Side-chain substitutions in a minibinder directed at a Halobacteriales alkylmercury lyase

The starting design was a 64-residue minibinder whose three helices all lay against the target, an alkylmercury lyase from Halobacteriales. All structures and binding effects described here were inferred by computation, and none was measured.

Target sequence, possibly a single domain: MEAVSLSNVTLPPAVGEGFAQLYGAEERPETAAEWVADVRATVQRVYDRTPTVDDLCTVDGGDHAFVGQSGTQTYVCVLDPLAYPFLTGETGTVRSKTPVRGAEVTFEVDTGGVTLSHDEAIISIGVSDDVEADHDRPIETVYQEACGYIQTFEDEAEYEAWAADVDAATTALPAREGVALAQQLAGALFDDEKSERTADDETNESAADGCGSSGCC

Starting binder sequence: QRPYTFEEKMRLFEEFLERELRKAKSAEEFERAIKRFSREVGLPLAMAFQAGRELKEMERRLRQ

The two are predicted to dock like this:
């Protein structure tokens, strides 16, 4: 599975409907590619600048980390540390603690790509069963609805045990598809330079060191 | 000028929504407030989703 097309990664209807409700879309995303496009559209509507790695959802003691030459940073969900090396060009290791077994799944990121510690590893995406856009709800609840269900698992059996115990619509991706999702999401949100049609002048840099989705994914 | 932690961003965003949803007289005013928050604080994806949905709901309500 060297090349992954997110247009071929289908989302179960309940997952797509949950996301559409979450960000107010008229139609549910049916594929991961459509979901990425919806996320991009949302970010473009609410951001006044290109997002940067400082907009990634960092926490102290998070279960998901990027370890590289610049140091170690922990994150709320696994997609952020997977996106970080793509956005920055820094190589290193993503370490992700699984939610049921507490095992460590690692992703070694270098110039040749990504190497998994677990060939059967799974990355989930999901959305709360009870998604309602309501400004009176605690923000922790909104976080759970959007990013709390993006997790890593050693294998499908761990995922299934977790999924049976959460109040969310979820789907499992082979971890390589999850990596492709993280990379394409980063490209969609931060690829100011890639989309720029430069004149004969070498306009560059811009917010191009930037950078992460607005955190949690 | 230092990056806010995710917990700090959550608290600031909750206060922001409570204040700005009550205060805004148009969807355009609310959109500008959201963009200012995203620039000054940052807007993790969950909060961006909520802000975008609130904006769309306000647009729908005020167009009727």
């Amino acid at each position: 599975m060297e090349a992954v097309s997110l247009s071929n990664v289908t989302l179960p209807p309940a997952v797509g409907e949950g996301f559409a409700q979450l960000y107010g879309a008229e139609e549910r995303p049916e594929t991961a590619a459509e979901w990425v496009a919806d996320v991009r559209a949302t970010v473009q509507r609410v951001y006044d600048r290109t997002p940067t790695v400082d907009d990634l959802c960092t926490v102290d003691g998070g279960d998901h980390a990027f370890v590289g030459q610049s140091g170690t940073q922990t994150y709320v969900c696994v997609l952020d540390p997977l996106a970080y090396p793509f956005l920055t060009g820094e190589t290193g290791t993503v370490r992700s603690k699984t939610p049921v077994r507490g095992a460590e799944v690692t992703f070694e990121v270098d110039t040749g790509g990504v190497t998994l510690s677990h060939d059967e590893a799974i990355i989930s995406i999901g959305v709360s069963d009870d998604v309602e856009a309501d400004h009176d709800r605690p923000i922790e609840t909104v976080y759970q609805e959007a990013c709390g269900y993006i997790q890593t698992f050693e294998d499908e059996a761990e995922y299934e045990a977790w999924a049976a115990d959460v109040d969310a619509a979820t789907t499992a991706l082979p971890a390589r598809e999850g990596v492709a999702l993280a990379q394409q999401l980063a490209g969609a949100l931060f690829d100011d330079e890639k989309s720029e049609r430069t004149a004969d002048d070498e306009t560059n840099e811009s917010a191009a060191d930037g950078c992460g989705s607005s955190g949690c994914c | 000028q230092r990056p806010y932690t995710f917990e700090e961003k959550m608290r600031l965003f909750e206060e922001f929504l409570e204040r700005e949803l009550r205060k805004a007289k148009s969807a355009e005013e609310f959109e500008r407030a959201i963009k200012r928050f995203s620039r000054e604080v940052g807007l993790p994806l969950a909060m961006a989703f909520q802000a975008g949905r609130e904006l769309k709901e306000m647009e729908r309500r005020l167009r009727q």

In binder helix 1, Phe6 rested on target Cys57, Val59 and Val76, while Met10 and Phe13 covered target Ile139. Helix 2 and the following loop ran along target residues Arg45 to Arg49. Helix 3 set Phe49 among target Leu22, Tyr23, Val39, Thr42 and Ala146.

(1) E14D, in helix 1, was computed to be favorable. Binder Glu14 had only grazed target Pro138 and Ile139, whereas Asp14 packed against Ile139 and hydrogen-bonded to its backbone. The shorter side chain probably placed its carboxylate better, although the pose also shifted and distant contacts changed. This mutant became the current lead.

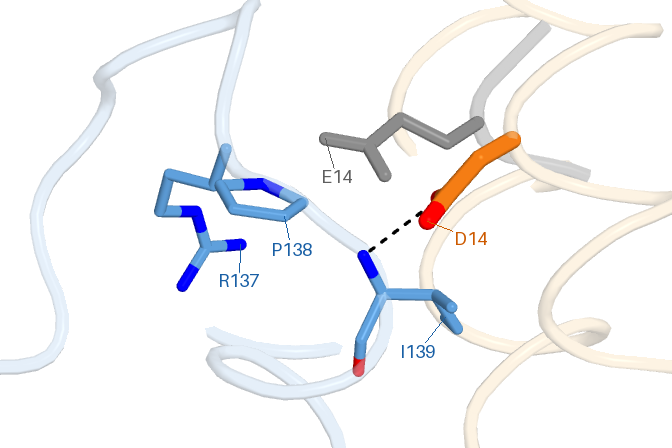
E14D beside target Arg137, Pro138 and Ile139, with the old side chain in gray, the new in orange and target residues in blue. Only one of the repeated predictions is pictured each time, with dashes for its possible hydrogen bonds; the text goes by what most predictions agree on, which may be fewer bonds.

(2) The double substitution P44N/E57R was also computed to be favorable, and both changes were kept. In the binder loop, Asn44 lay against target Cys57 as proline had. In helix 3, Arg57 gave up the hydrogen bond from Glu57 to target His135 and merely brushed Ala133 and Asp134. These contacts did not explain the gain, and neither substitution could be credited alone.

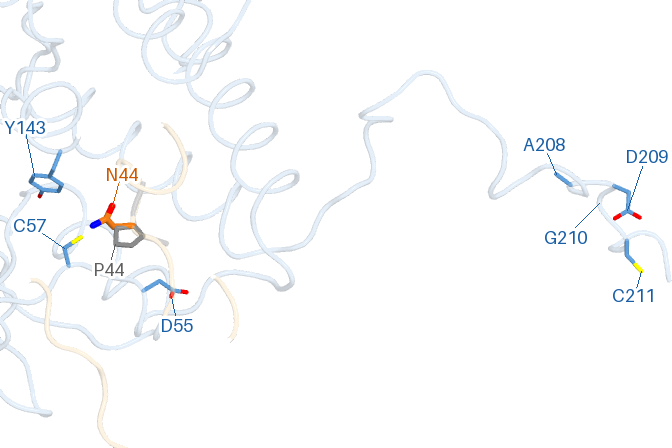
P44N with target residues including Asp55, Cys57 and Tyr143.

(3) R39H/N44I was computed to be strongly unfavorable and was discarded. Binder Arg39, in helix 2, had formed a salt bridge with target Asp48, but the shorter, largely neutral histidine found no lasting partner. Binder Ile44 left target Cys57 and scarcely reached Tyr143, and the pose moved. Either substitution could have been responsible.

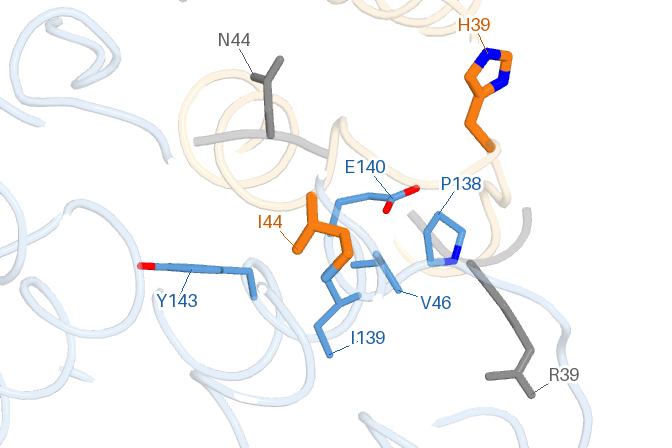
R39H/N44I, with the old binder superposed on the new pose, near target Val46, Ile139, Glu140 and Tyr143.

(4) G52L, in helix 3, was computed to be neutral, leaving the current lead in place. Where glycine had made only glancing contact, leucine packed against target Thr42, Arg45 and Val46. Binder Phe49, Gln50 and Lys56 lost contacts, however, which may have cancelled the benefit of the added bulk.

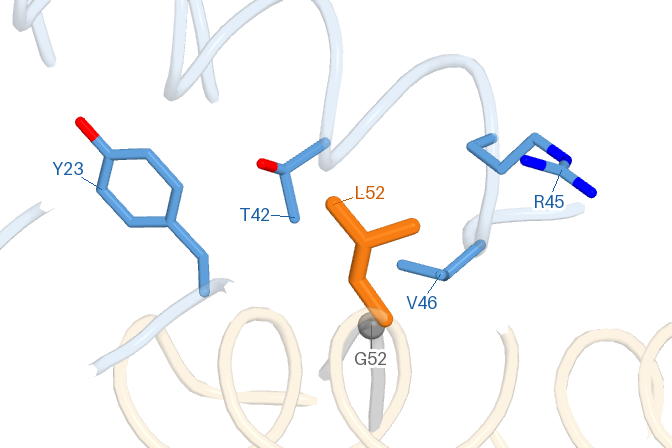
G52L with target Tyr23, Thr42, Arg45 and Val46.

(5) A strongly unfavorable effect was computed for K56Y, which was dropped. From helix 3, Lys56 had hydrogen-bonded to the backbone of target Tyr23 and leaned on Gly24. Tyrosine held no persistent contact, and the distant salt bridge to target Asp48 also disappeared. A rigid ring was presumably ill suited to a backbone site that a flexible donor could reach.

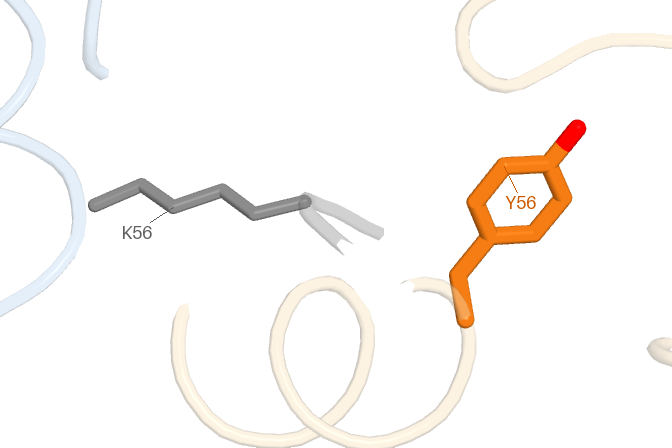
K56Y, with the old binder superposed on the new pose and no target residue within drawing range.

(6) The conservative helix 3 substitution R53K made little computed difference and was not retained. Lysine preserved the hydrogen bond to the backbone of target Gln21, lost that to Val131, and extended its packing from Tyr23 to Leu22 and Gly24. Both side chains put a positive charge near target Arg137, so any repulsion there probably persisted.

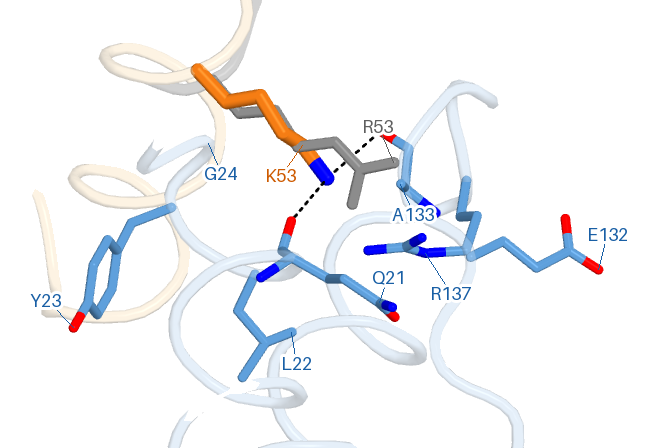
R53K with target Gln21 to Gly24, Glu132, Ala133 and Arg137.

(7) R57N was likewise computed to be neutral, and arginine stayed. Its marginal contact with target Ala133 and Asp134 vanished at no evident cost. This suggested that the gain in mutant 2 owed more to binder Asn44, or to removing Glu57, than to arginine itself.

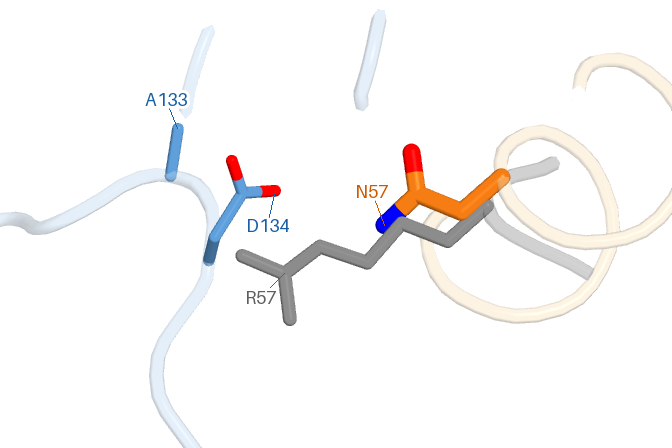
R57N beside target Ala133 and Asp134.

(8) K56R was computed to be favorable and gave the new current lead. Arginine kept the hydrogen bond to the backbone of target Tyr23 and the contact with Gly24, while adding both packing and a hydrogen bond to Thr42. Its long side chain, ending in several donors, apparently spanned two parts of the target that neither lysine nor tyrosine had linked.

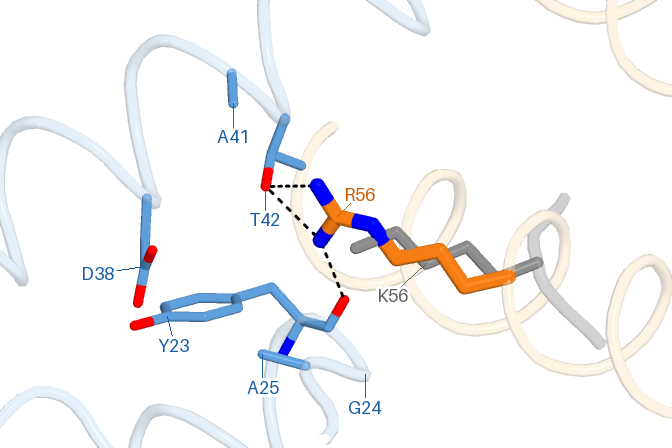
K56R with target residues including Tyr23, Gly24, Asp38 and Thr42.

(9) In the loop, L43R was computed to be unfavorable and was set aside. Binder Leu43 had packed against target Val46 and Tyr47, with its backbone hydrogen-bonded to Tyr47. Arginine stayed on Tyr47 and reached target Pro51, Asp55 and the Leu189 backbone, but gave up Val46 and the original hydrogen bond. The wider reach seemed a poor exchange for a compact hydrophobic fit.

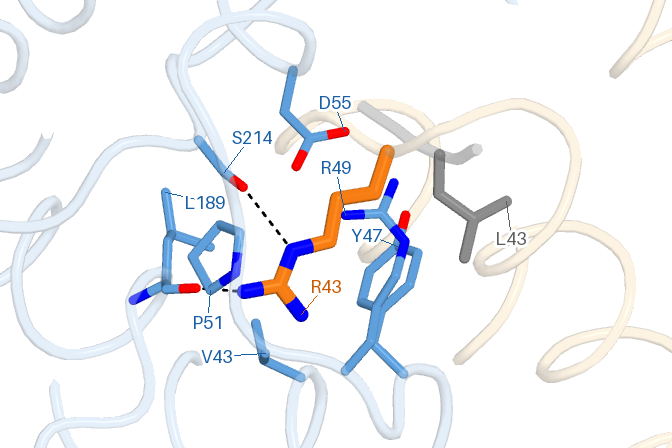
L43R with target residues including Tyr47, Pro51, Asp55 and Leu189.

(10) E31F, in helix 2, was computed to be highly unfavorable and was rejected. Binder Glu31 had formed a salt bridge with target Arg45, which phenylalanine could not supply. The mutant could not be placed reliably on the target, so the lost charge pair was a plausible cause that no structure could confirm.

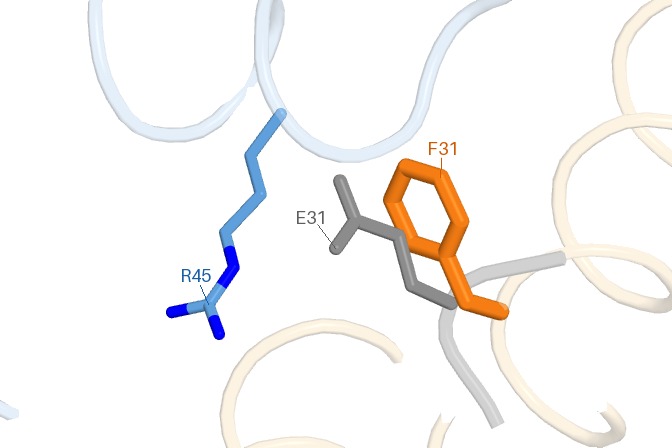
E31F beside target Arg45.

(11) For S38D, also in helix 2, the computed effect was unfavorable, and serine was retained. Serine had hydrogen-bonded to the backbone of target Asp48. Aspartate kept the packing on target Tyr47 and paired instead with Arg49, but binder Arg39 lost its bridge to Asp48 and binder Phe6 left target Cys57. The new salt bridge may not have repaid these losses.

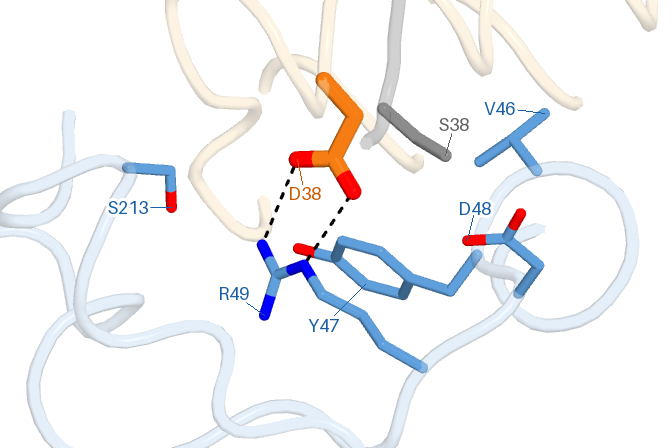
S38D with target Val46 to Arg49 and Ser213.

(12) E59W, in helix 3, was computed to be strongly unfavorable and went no further. Binder Glu59 had been the other salt-bridge partner of target Arg45, and with tryptophan no dependable pose emerged. Together with mutant 10, this implied that Arg45 needed both carboxylates, although aromatic bulk could also have contributed in each case.

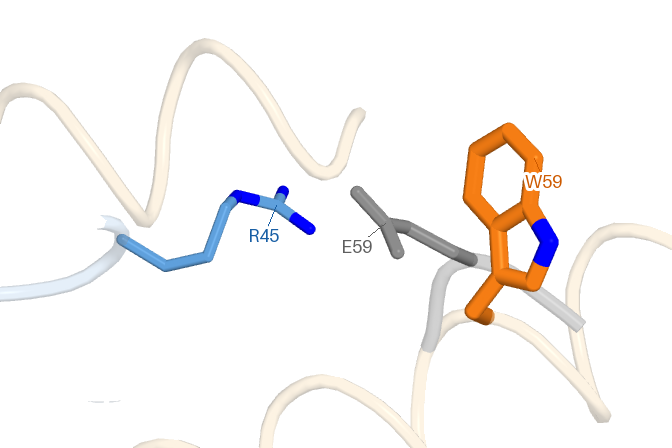
E59W near target Arg45, with the mutant superposed on the earlier pose.

(13) S38D/L43M was computed to be about level with the current lead and was not adopted. Binder Asp38 again paired with target Arg49, while Met43 preserved the contacts of leucine and hydrogen-bonded through its backbone to Arg49. The pose shifted, bringing binder Asp14 into a salt bridge with target Arg137 but costing binder Phe6 packing contacts. Methionine appeared to offset the penalty of Asp38, though it was never tested alone.

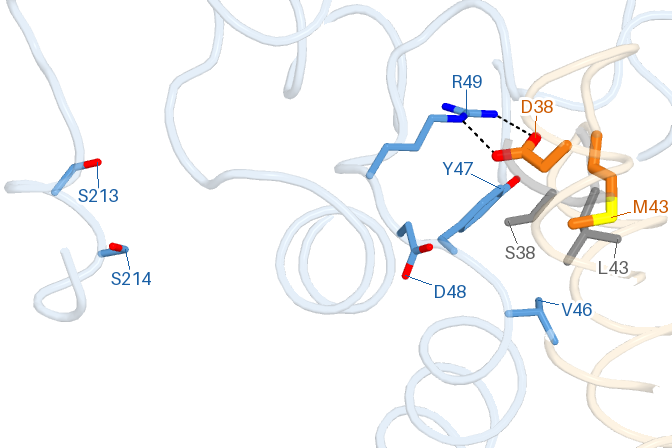
S38D/L43M with target Val46 to Arg49, Ser213 and Ser214.

(14) An unfavorable effect was computed for K35M, in helix 2, so lysine remained. Lysine had lain against target Val46 and Asp48, whereas methionine touched only Asp48. Reduced packing and the removal of a positive charge beside that acidic residue were both possible causes.

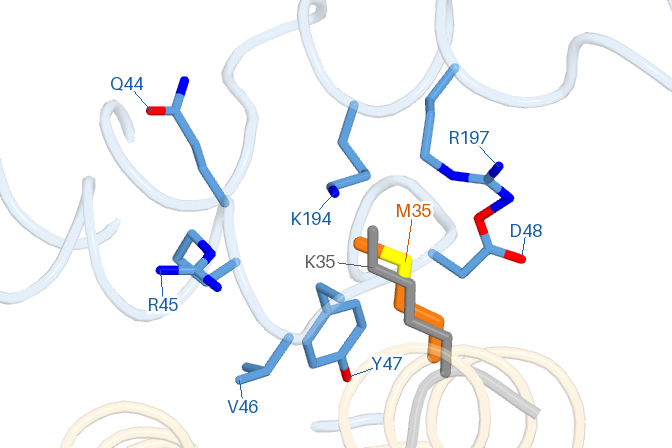
K35M with target Gln44 to Asp48, Lys194 and Arg197.

(15) G42K was computed to be highly unfavorable and was discarded. Binder Gly42 had no stable contact with the target, and the mutant yielded no trustworthy pose, so contacts offered no explanation. Glycine may have allowed a loop conformation that lysine could not readily adopt.

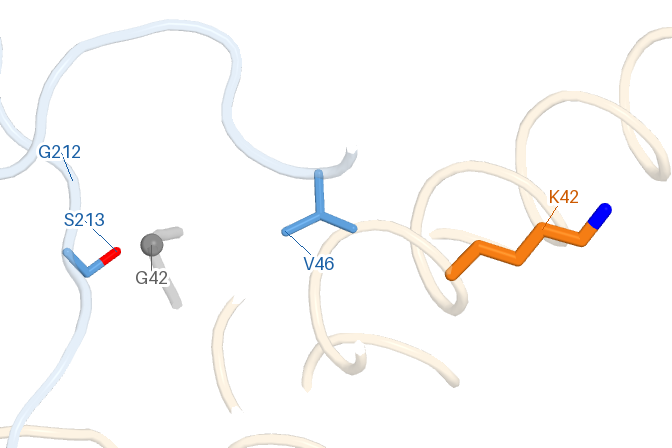
G42K near target Val46, Gly212 and Ser213, with the mutant superposed on the earlier pose.

The best design overall was mutant 8, carrying E14D/P44N/K56R/E57R. It was computed to be far more favorable than the starting design, and its interface was predicted with confidence.

Final binder sequence: QRPYTFEEKMRLFDEFLERELRKAKSAEEFERAIKRFSREVGLNLAMAFQAGRELRRMERRLRQ

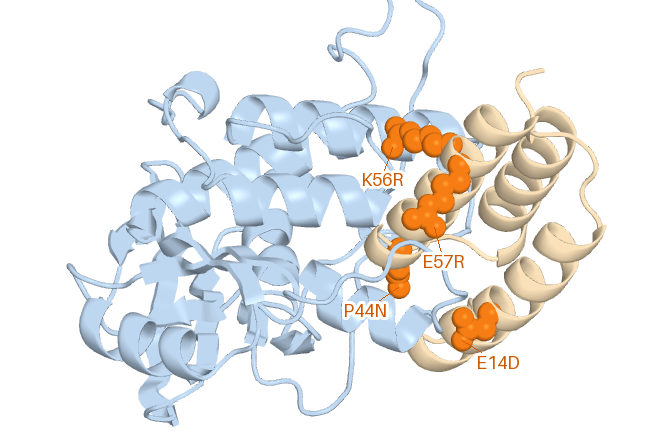
The final complex, with the target in pale blue, the binder in pale orange and side chains that differ from the start as orange spheres.

The predictions favored a binder that combined hydrophobic packing with well-placed polar groups. Binder Phe6 covered target Cys57, Val76 and Tyr143; binder Met10, Phe13 and Met47 gathered on target Ile139; and binder Phe49 lay against target Leu22, Tyr23 and Val39, although none of these positions was varied. Along target Arg45 to Asp48, the preferred binder residues were acidic at 31 and 59, basic at 35 and probably 39, serine at 38 and hydrophobic at 43. Short Asp14 suited the backbone of target Ile139, and long Arg56 linked target Tyr23 to Thr42.

The predictions disfavored the aromatic replacements at binder positions 31, 56 and 59, as well as methionine at 35, lysine in place of Gly42, arginine at 43 and aspartate at 38 on its own. The alternatives at 52, 53 and 57 were tolerated without gain, and new contacts often brought no predicted benefit when they displaced existing ones.